Scientist: How does an antibody grip a site that mixes tyrosine and proline rings, exposed loop backbone and charged helices? The target is a eukaryotic glutaredoxin domain-containing protein, and the binder is an Fv.

Target sequence: MPAVNPAKELVKENKAIIFSATYCPYCRKAKDVLKSTGAKFKIVEVDVEKKGNELRKGLYSLTGRTSVPAVFVHGKFIGGCNDGPGVVPLQKKGKLVPLLKEAGAL

Starting Fv: VH: EVQLVQSGAEVKKPGESLKISCKGSGYTFTDYIMGWVRQMPGKGLEWMGIIFLINSTSRYSPSFQGQVTISADKSISTAYLQWSSLKASDTAMYYCARSDWDGGKFAYVIWGQGTMVTVSS VL: DIQMTQSPSTLSASVGDRVTITCRASQSILNNLAWYQQRPGKAPKLLIYKTSTLQSGVPSRFSGSGSGTEFTLTISSLQPDDFATYYCQHFNPFPPWYTFGQGTKVEIK

Predicted complex (target, then binder):
């Protein structure tokens, strides 16, 4: 079997997902924004996962970034907290909820 | 213009306390991480720790854990490095530097001018 | 955890020379590697981030490359302002950890 990207598999399996670190206050803010929409989303805490290093490498392969948070909706990377574009600017522009609804996470 | 301006040089005796500052201007202070870097005379750069300015939580290099306190006052856009009891071996130049966490750059783009701390009997 | 070792520690060169400085990581790392220049009596200055991305305002004679455990900074044609000490730096976000190399001093021959 070819090598599996565990981050790619989690992204495929979930309508909305955030890759996070437990110590990271930007991750907390991004989770709070997602929670404020009422959406269902998966949280993966990369810093406490058994396969954390594999997840980190998988995210880098998918996004070209090494930072958390990393948020995906309907398989699409939508950024972190404040960048790429990020859940905060998307919410401010009224674009986050439509993306979540389109994905079926709302 | 984005700037980090540090407090002036300090001459202290062993056992004295000290708090040096780093004031950021020209940007939204809480959007970034502030790091502190030591450079002993004639030596290289040593990372001491960072503070997440959004919530004022600090992380330290193991070499500096328990040796210094990193803090900030967000209302005046200022980060601090503090010793409760200085040692002669704390004689060094201390830099603050700003990095971007969320965008994943992480490198220290903006540096303060440095604060020379001299600790001698 | 991850140690960064630079070589050489000191390098003598003339204006116009091609200069290469090597930084070795104790473990394989991703692209979170930066290069800094520090002139005597001055704060460090960012040259390169993410292994090979040139910081805004930095002359194009500076370049970075590498992957895994081996990384290089190259100055294609050394200029008088380039006599300085150069540091590599790795950042690991899990847990947050910055590590500097010990530095490479580039001196006039």
């Amino acid at each position: 079997m070819p090598a599996v990207n565990p981050a790619k598999e989690l992204v495929k399996e979930n309508k909305a997902i955030i890759f996070s670190a437990t110590y990271c206050p930007y991750c907390r803010k991004a989770k709070d924004v997602l929670k404020s929409t009422g959406a269902k989303f998966k949280i993966v805490e990369v810093d406490v996962e058994k396969k954390g290093n594999e997840l980190r490498k998988g995210l880098y392969s998918l996004t070209g970034r090494t930072s958390v948070p990393a948020v995906f909706v309907h398989g699409k990377f939508i950024g972190g907290c404040n960048d790429g574009p990020g859940v905060v600017p998307l919410q401010k522009k009224g674009k986050l909820v439509p993306l979540l609804k389109e994905a079926g996470a709302l | 213009e984005v700037q980090l301006v540090q407090s002036g040089a300090e001459v202290k005796k062993p056992g004295e306390s000290l708090k040096i500052s780093c004031k950021g201007s020209g940007y939204t202070f809480t959007d970034y991480i502030m790091g502190w870097v030591r450079q002993m005379p004639g030596k290289g750069l040593e990372w001491m720790g960072i503070i997440f300015l959004i919530n004022s939580t600090s992380r330290y290099s193991p070499s500096f854990q328990g040796q210094v306190t990193i803090s900030a006052d967000k209302s005046i856009s200022t980060a601090y490095l503090q010793w409760s009891s200085l040692k002669a071996s704390d004689t060094a130049m201390y830099y603050c530097a700003r990095s971007d966490w969320d965008g994943g750059k992480f490198a220290y783009v903006i540096w303060g001018q440095g604060t020379m701390v001299t600790v001698s009997s | 955890d991850i140690q960064m070792t630079q070589s050489p520690s000191t390098l003598s060169a003339s204006v116009g020379d091609r200069v290469t400085i090597t930084c070795r990581a104790s473990q394989s790392i991703l692209n979170n590697l930066a290069w800094y220049q520090q002139r005597p009596g001055k704060a460090p200055k960012l040259l390169i981030y993410k292994t090979s991305t040139l910081q805004s305002g930095v002359p194009s004679r500076f370049s970075g490359s590498g992957s895994g455990t081996e990384f290089t900074l190259t100055i294609s044609s050394l200029q008088p302002d380039d006599f300085a000490t150069y540091y590599c730096q790795h950042f690991n976000p899990f847990p947050p950890w910055y590590t500097f190399g010990q530095g490479t001093k580039v001196e006039i021959k």

Colleague: Rings call for nonpolar packing, and backbone for hydrogen bonds. All structures and changes in binding here are predictions, not measurements. Binder residues are marked VH or VL, and unmarked residues are the target's. Numbering is sequential along each chain.

Scientist: What happens with VH I33->N, VH N55->K and VL L30->Y?

Colleague: VH I33 has no stable contact, VH N55 rests on P25, and VL L30 lies against Y60 and T66. Predicted affinity decreases sharply. No reliable binding pose emerges, so contacts cannot show which substitution is responsible.

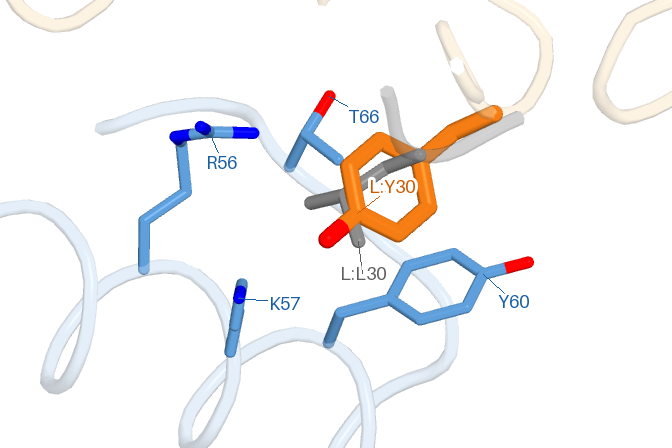
VL L30->Y, with the old side chain gray, the new one orange, and target R56, K57, Y60 and T66 blue. The close-ups each come from a single predicted structure, whose polar contacts are dashed; a bond that most other predictions lack is treated as absent in the text.

Scientist: What about VH F52->I with VH W101->Y?

Colleague: VH F52, in CDR-H2, covers Y23, P25 and Y26. VH W101, in CDR-H3, meets Y23, C24 and Y26 and hydrogen-bonds to the V68 backbone. The mutant ranks far worse. Its placement is uncertain, but shrinking both aromatics may leave their shared patch underfilled.

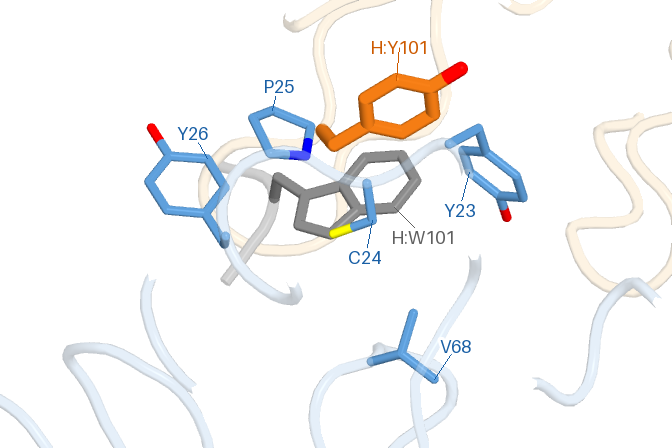
VH W101->Y beside Y23, C24, P25, Y26 and V68.

Scientist: And VH N55->H, VH R59->H and VH F106->T?

Colleague: VH N55 contacts P25, VH R59 grazes Y23, and VH F106 leans on S67. This ranks worse. The histidines pack against P25 and Y23 respectively, but VH T106 loses S67, perhaps because threonine is too short.

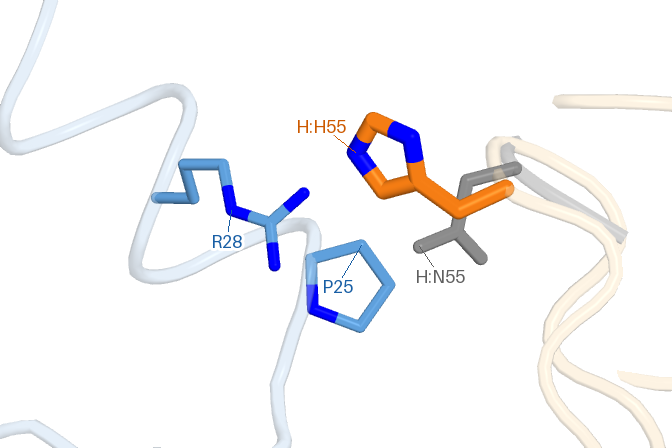
VH N55->H near P25 and R28.

Scientist: Suppose VH N55->K accompanies VH W101->Y?

Colleague: The asparagine touches P25, and the tryptophan Y23, C24, Y26 and V68. The pair is expected to reduce affinity greatly. Without a dependable pose, the cause stays open.

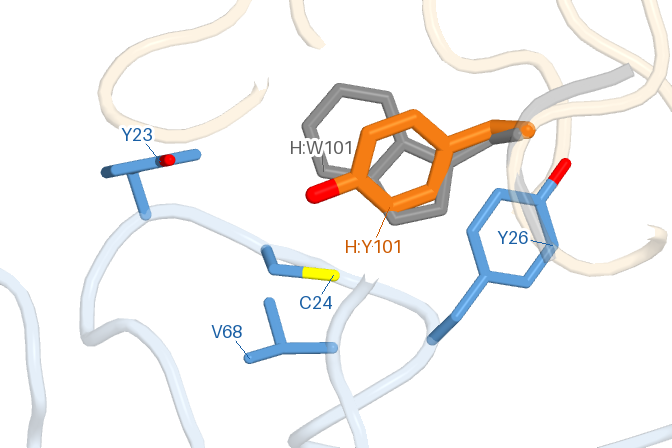
VH W101->Y with Y23, C24, Y26 and V68.

Scientist: How do VH F106->I and VL F94->L fare?

Colleague: VH F106 meets S67, while VL F94, in CDR-L3, reaches A21, V46, D47, R56 and V68. Predicted affinity decreases. VH I106 loses S67 and VL L94 keeps only V46, R56 and V68, suggesting that the smaller side chains leave gaps.

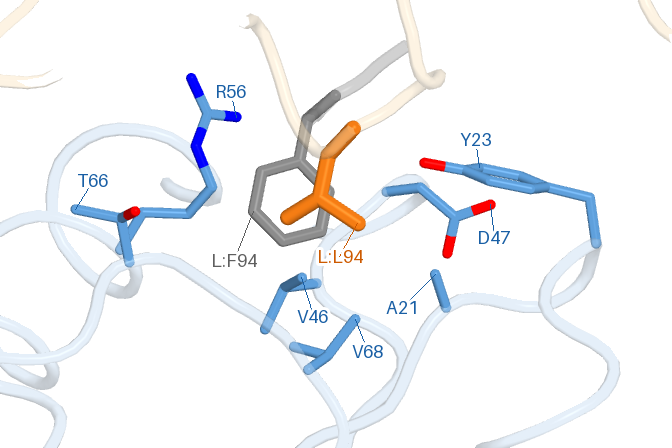
VL F94->L among A21, V46, D47, R56 and V68.

Scientist: What about VL P93->I with VL F94->L?

Colleague: VL P93 hydrogen-bonds through its backbone to Y23, next to VL F94 and its patch around V46 and R56. The mutant ranks better and becomes the parent sequence. VL I93 keeps that bond and adds packing against R56 and V68, while VL L94 contacts V46, D47 and R56. Isoleucine may cover surface that leucine leaves open, though neither substitution is tested alone.

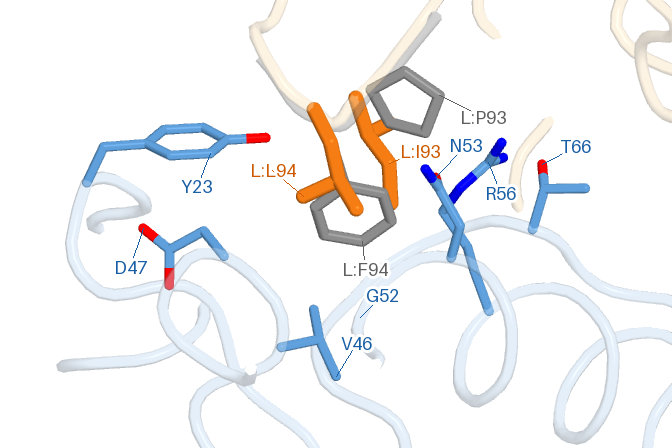
VL P93->I and VL F94->L near Y23, V46, D47 and R56.

Scientist: On that parent sequence, what do VH I54->F and VH F106->D do?

Colleague: VH I54 sits against P25 and Y26, and VH F106 against S67. Predicted affinity decreases greatly. VH F54 meets Y23, P25 and R28 but leaves Y26, and VH D106 only skims T66 and S67. The ring may fit awkwardly, and aspartate probably replaces nonpolar packing poorly.

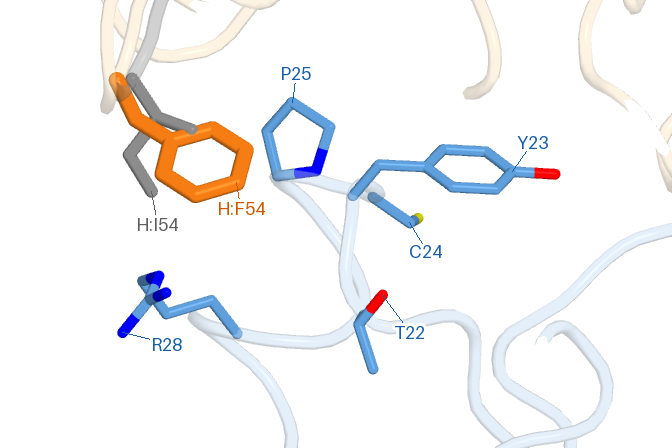
VH I54->F near Y23, P25 and R28, with the old binder overlaid on the new pose.

Scientist: And VH I54->F with VL L30->Y?

Colleague: VH I54 contacts P25 and Y26, and VL L30 now touches R56, Y60 and T66. This mutant ranks worse. VL Y30 adds K57, but VH F54 merely brushes P25 and R28, so lost CDR-H2 packing may outweigh the gain.

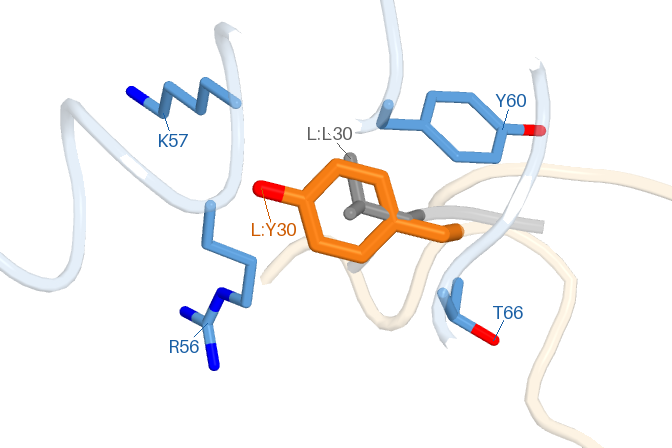
VL L30->Y beside R56, K57, Y60 and T66.

Scientist: What if VH N55->K joins VL L30->Y?

Colleague: The asparagine rests on P25, and the leucine on R56, Y60 and T66. A large decrease in affinity is predicted. VH K55 only grazes T22, and VL Y30 lacks the R56 contact. Although VH D31 gains a salt bridge to K29, VH F52 loses P25 and Y26, and VH W101 its V68 bond, suggesting that VH shifts.

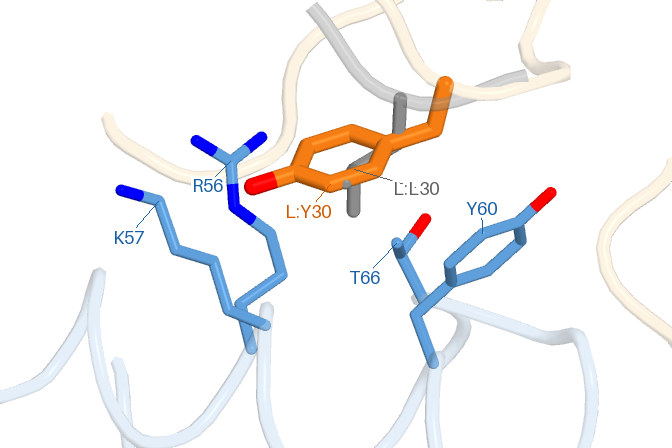
VL L30->Y with R56, K57, Y60 and T66.

Scientist: How about VH I33->N, VL L30->Y and VL N31->D?

Colleague: VH I33 brushes Y26, VL L30 meets R56, Y60 and T66, and VL N31 packs and hydrogen-bonds with Y60. The mutant ranks far worse. VH N33 and VL D31 scarcely reach P25 and T66 respectively, and VL Y30 loses R56. VH F52 also leaves P25 and Y26, so the disturbance seems to span both chains.

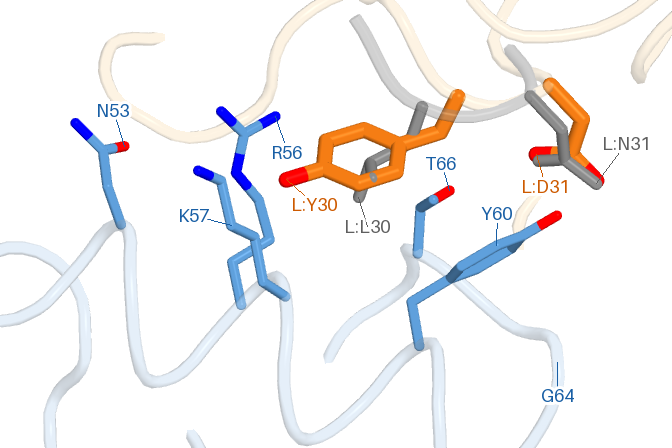
VL L30->Y and VL N31->D near R56, Y60 and T66.

Scientist: What comes of VL N31->H with VL I93->Q?

Colleague: VL N31 bonds to Y60, while VL I93 contacts R56 and V68 and bonds to Y23. These substitutions are expected to reduce affinity. VL H31 touches Y60 without the hydrogen bond. VL Q93 keeps Y23, meets S67 and bonds to the V68 backbone, which may not repay the lost nonpolar packing.

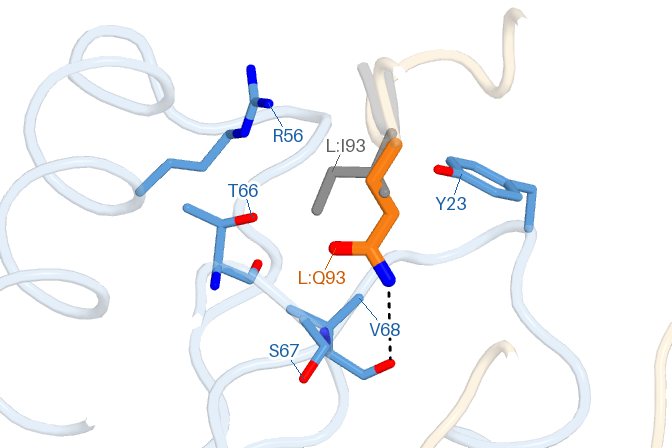
VL I93->Q among Y23, R56, S67 and V68.

Scientist: And VH D100->N, VL N31->D and VL P96->L?

Colleague: VH D100 has no lasting contact, VL N31 bonds to Y60, and VL P96 touches Y23. Predicted affinity increases, making this the parent sequence. VH N100 stays off the target, VL D31 and VL L96 keep their predecessors' contacts, and VL N92 gains a hydrogen bond to R56. Replacing proline might let CDR-L3 settle differently, but no single substitution can take the credit.

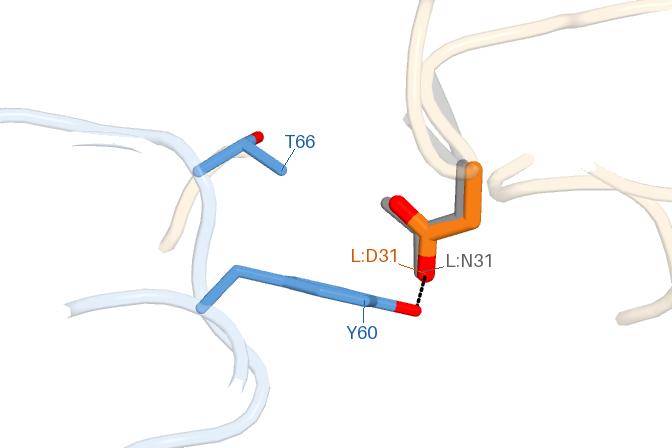
VL N31->D beside Y60 and T66.

Scientist: From there, what about VH W101->Y, VL L30->Y and VL L96->G?

Colleague: VH W101 engages Y23, C24, Y26 and V68, VL L30 meets Y60 and T66, and VL L96 touches Y23. This ranks far worse. VH Y101 retains the V68 bond and VL Y30 adds K57, but VH Y101, VL G96 and VH F52 all lose Y23. Uncovering that ring is a plausible cost, even though VL L94 now reaches it.

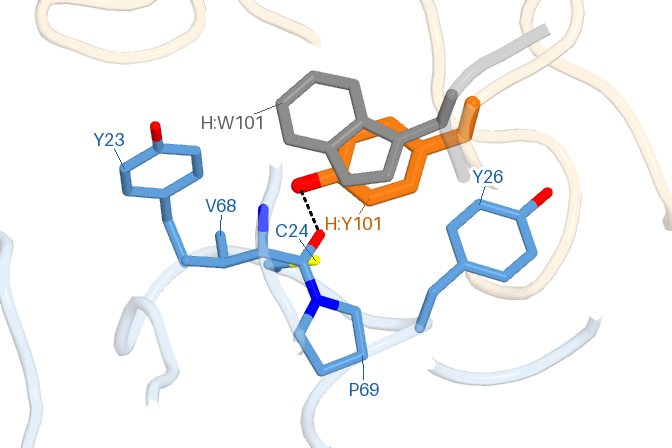
VH W101->Y near Y23, C24, Y26, V68 and P69.

Scientist: How do VH R59->H, VH W101->F and VL K50->N compare?

Colleague: In this parent sequence, VH R59 and VH W101 both touch Y23, the tryptophan bonds to V68, and VL K50 bonds to the G64 backbone. Predicted affinity decreases. VH H59 and VH F101 preserve the packing, but phenylalanine has no side-chain donor for V68, and VL N50 loses G64. Those missing bonds probably contribute.

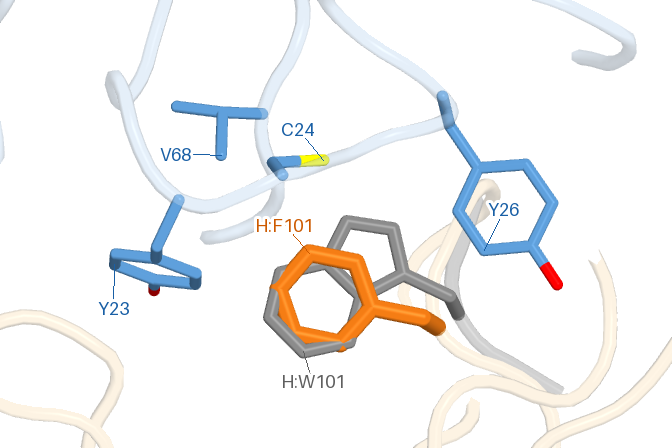
VH W101->F with Y23, C24, Y26 and V68.

Scientist: Suppose VH I54->F is paired with VH W101->Y?

Colleague: Both original residues contact Y26, with the isoleucine also on P25 and the tryptophan on Y23, C24 and V68. The pair is expected to reduce affinity severely. The modelled pose is too uncertain to explain why.

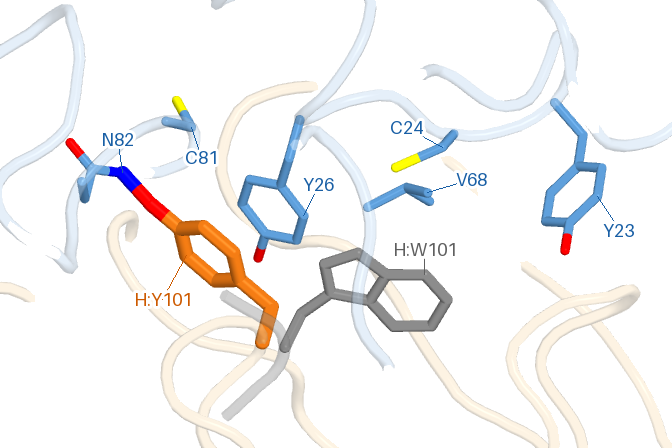
VH W101->Y among Y23, Y26, V68, C81 and N82.

Scientist: What about VH F52->I, VL L30->Y and VL N32->S?

Colleague: VH F52 covers Y23, P25 and Y26, VL L30 meets Y60 and T66, and VL N32 hydrogen-bonds to T66. The mutant ranks far worse. It cannot be placed reliably, so weakened contacts on both chains are only a guess.

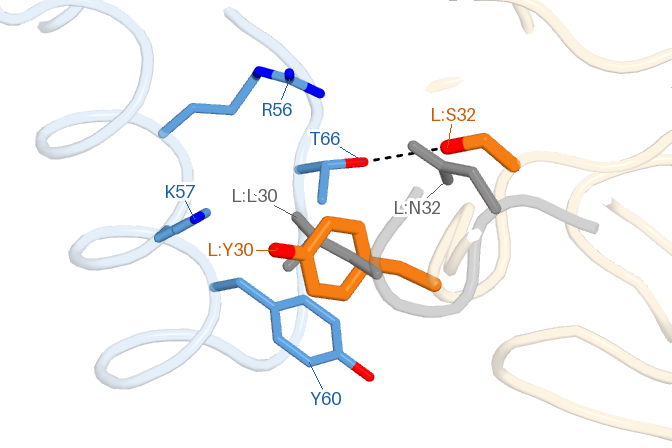
VL L30->Y and VL N32->S near R56, K57, Y60 and T66.

Scientist: And VH I54->F with VL L30->Y on the current parent sequence?

Colleague: The isoleucine lies on P25 and Y26, and the leucine on Y60 and T66. Here predicted affinity decreases steeply. VL Y30 adds R56 and K57, yet VH F54 and VH I33 lose Y26, and VH G103 loses its backbone bond to S67. Again, extra VL contact apparently fails to offset VH losses.

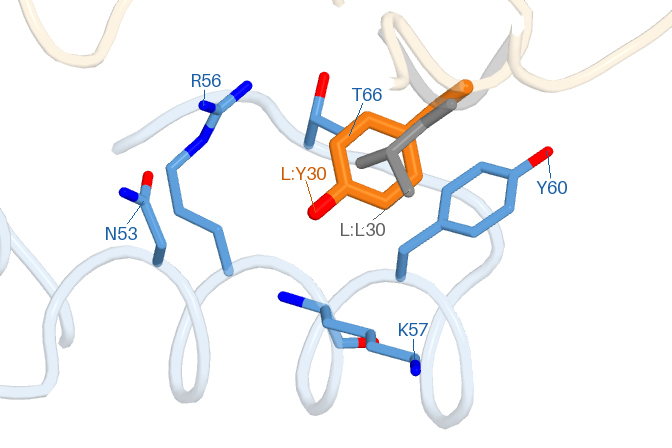
VL L30->Y beside N53, R56, K57, Y60 and T66.

Scientist: What do VH F106->M and VL D31->R do?

Colleague: VH F106 rests on S67, and VL D31 hydrogen-bonds to Y60. This ranks worse. VH M106 hardly reaches S67, and VL R31 touches Y60 without bonding. These losses seem to outweigh a new salt bridge between VH D102 and R65.

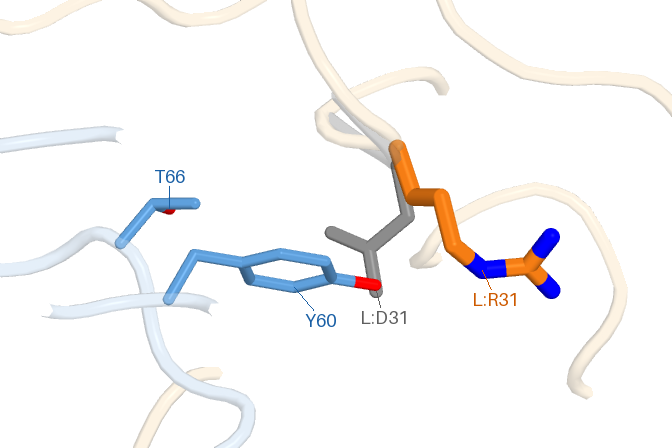
VL D31->R near Y60 and T66.

Scientist: Which design ranks best overall?

Colleague: The one carrying VH D100->N, VL N31->D, VL P93->I, VL F94->L and VL P96->L. It ranks far better than the start, and its interface is predicted with confidence.

Final Fv: VH: EVQLVQSGAEVKKPGESLKISCKGSGYTFTDYIMGWVRQMPGKGLEWMGIIFLINSTSRYSPSFQGQVTISADKSISTAYLQWSSLKASDTAMYYCARSNWDGGKFAYVIWGQGTMVTVSS VL: DIQMTQSPSTLSASVGDRVTITCRASQSILDNLAWYQQRPGKAPKLLIYKTSTLQSGVPSRFSGSGSGTEFTLTISSLQPDDFATYYCQHFNILPLWYTFGQGTKVEIK

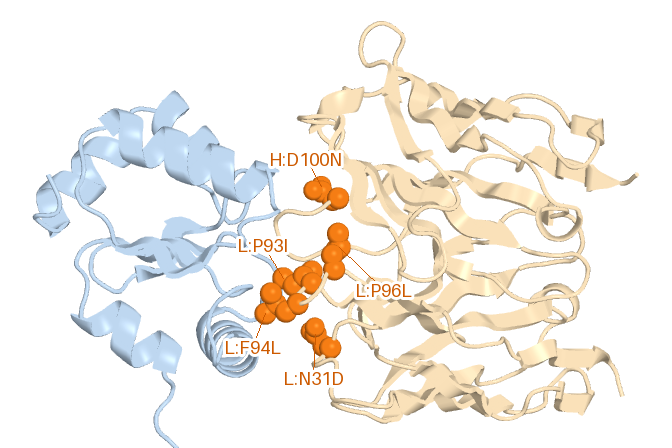
The final complex, with the target pale blue, the binder pale orange and the substituted side chains as orange spheres.

Scientist: So what does this target want from a binder?

Colleague: The predictions favor close packing around Y23, P25 and Y26 by aromatic VH F52, branched VH I54 and VH W101, whose indole also donates a hydrogen bond to the V68 backbone. They keep VH D102 bonded to the backbone of C81, N82 and D83, the ring of VH F106 against S67, and compact VH N55 at P25.

In VL, they favor aliphatic side chains at 93, 94 and 96, facing Y23, V46 and R56, with leucine retained at 30. Hydrogen bonds run from VL D31 to Y60, VL N32 to T66, VL K50 to G64 and VL N92 to R56.

Since the substitutions come in groups, these preferences are inferences, and context matters: VL F94->L and VL N31->D each appear in both better and worse mutants. The predictions argue against shrinking VH F52 or VH W101, replacing VH F106, or enlarging VH I54, VH N55 or VL L30, as every mutant with such a substitution ranks worse.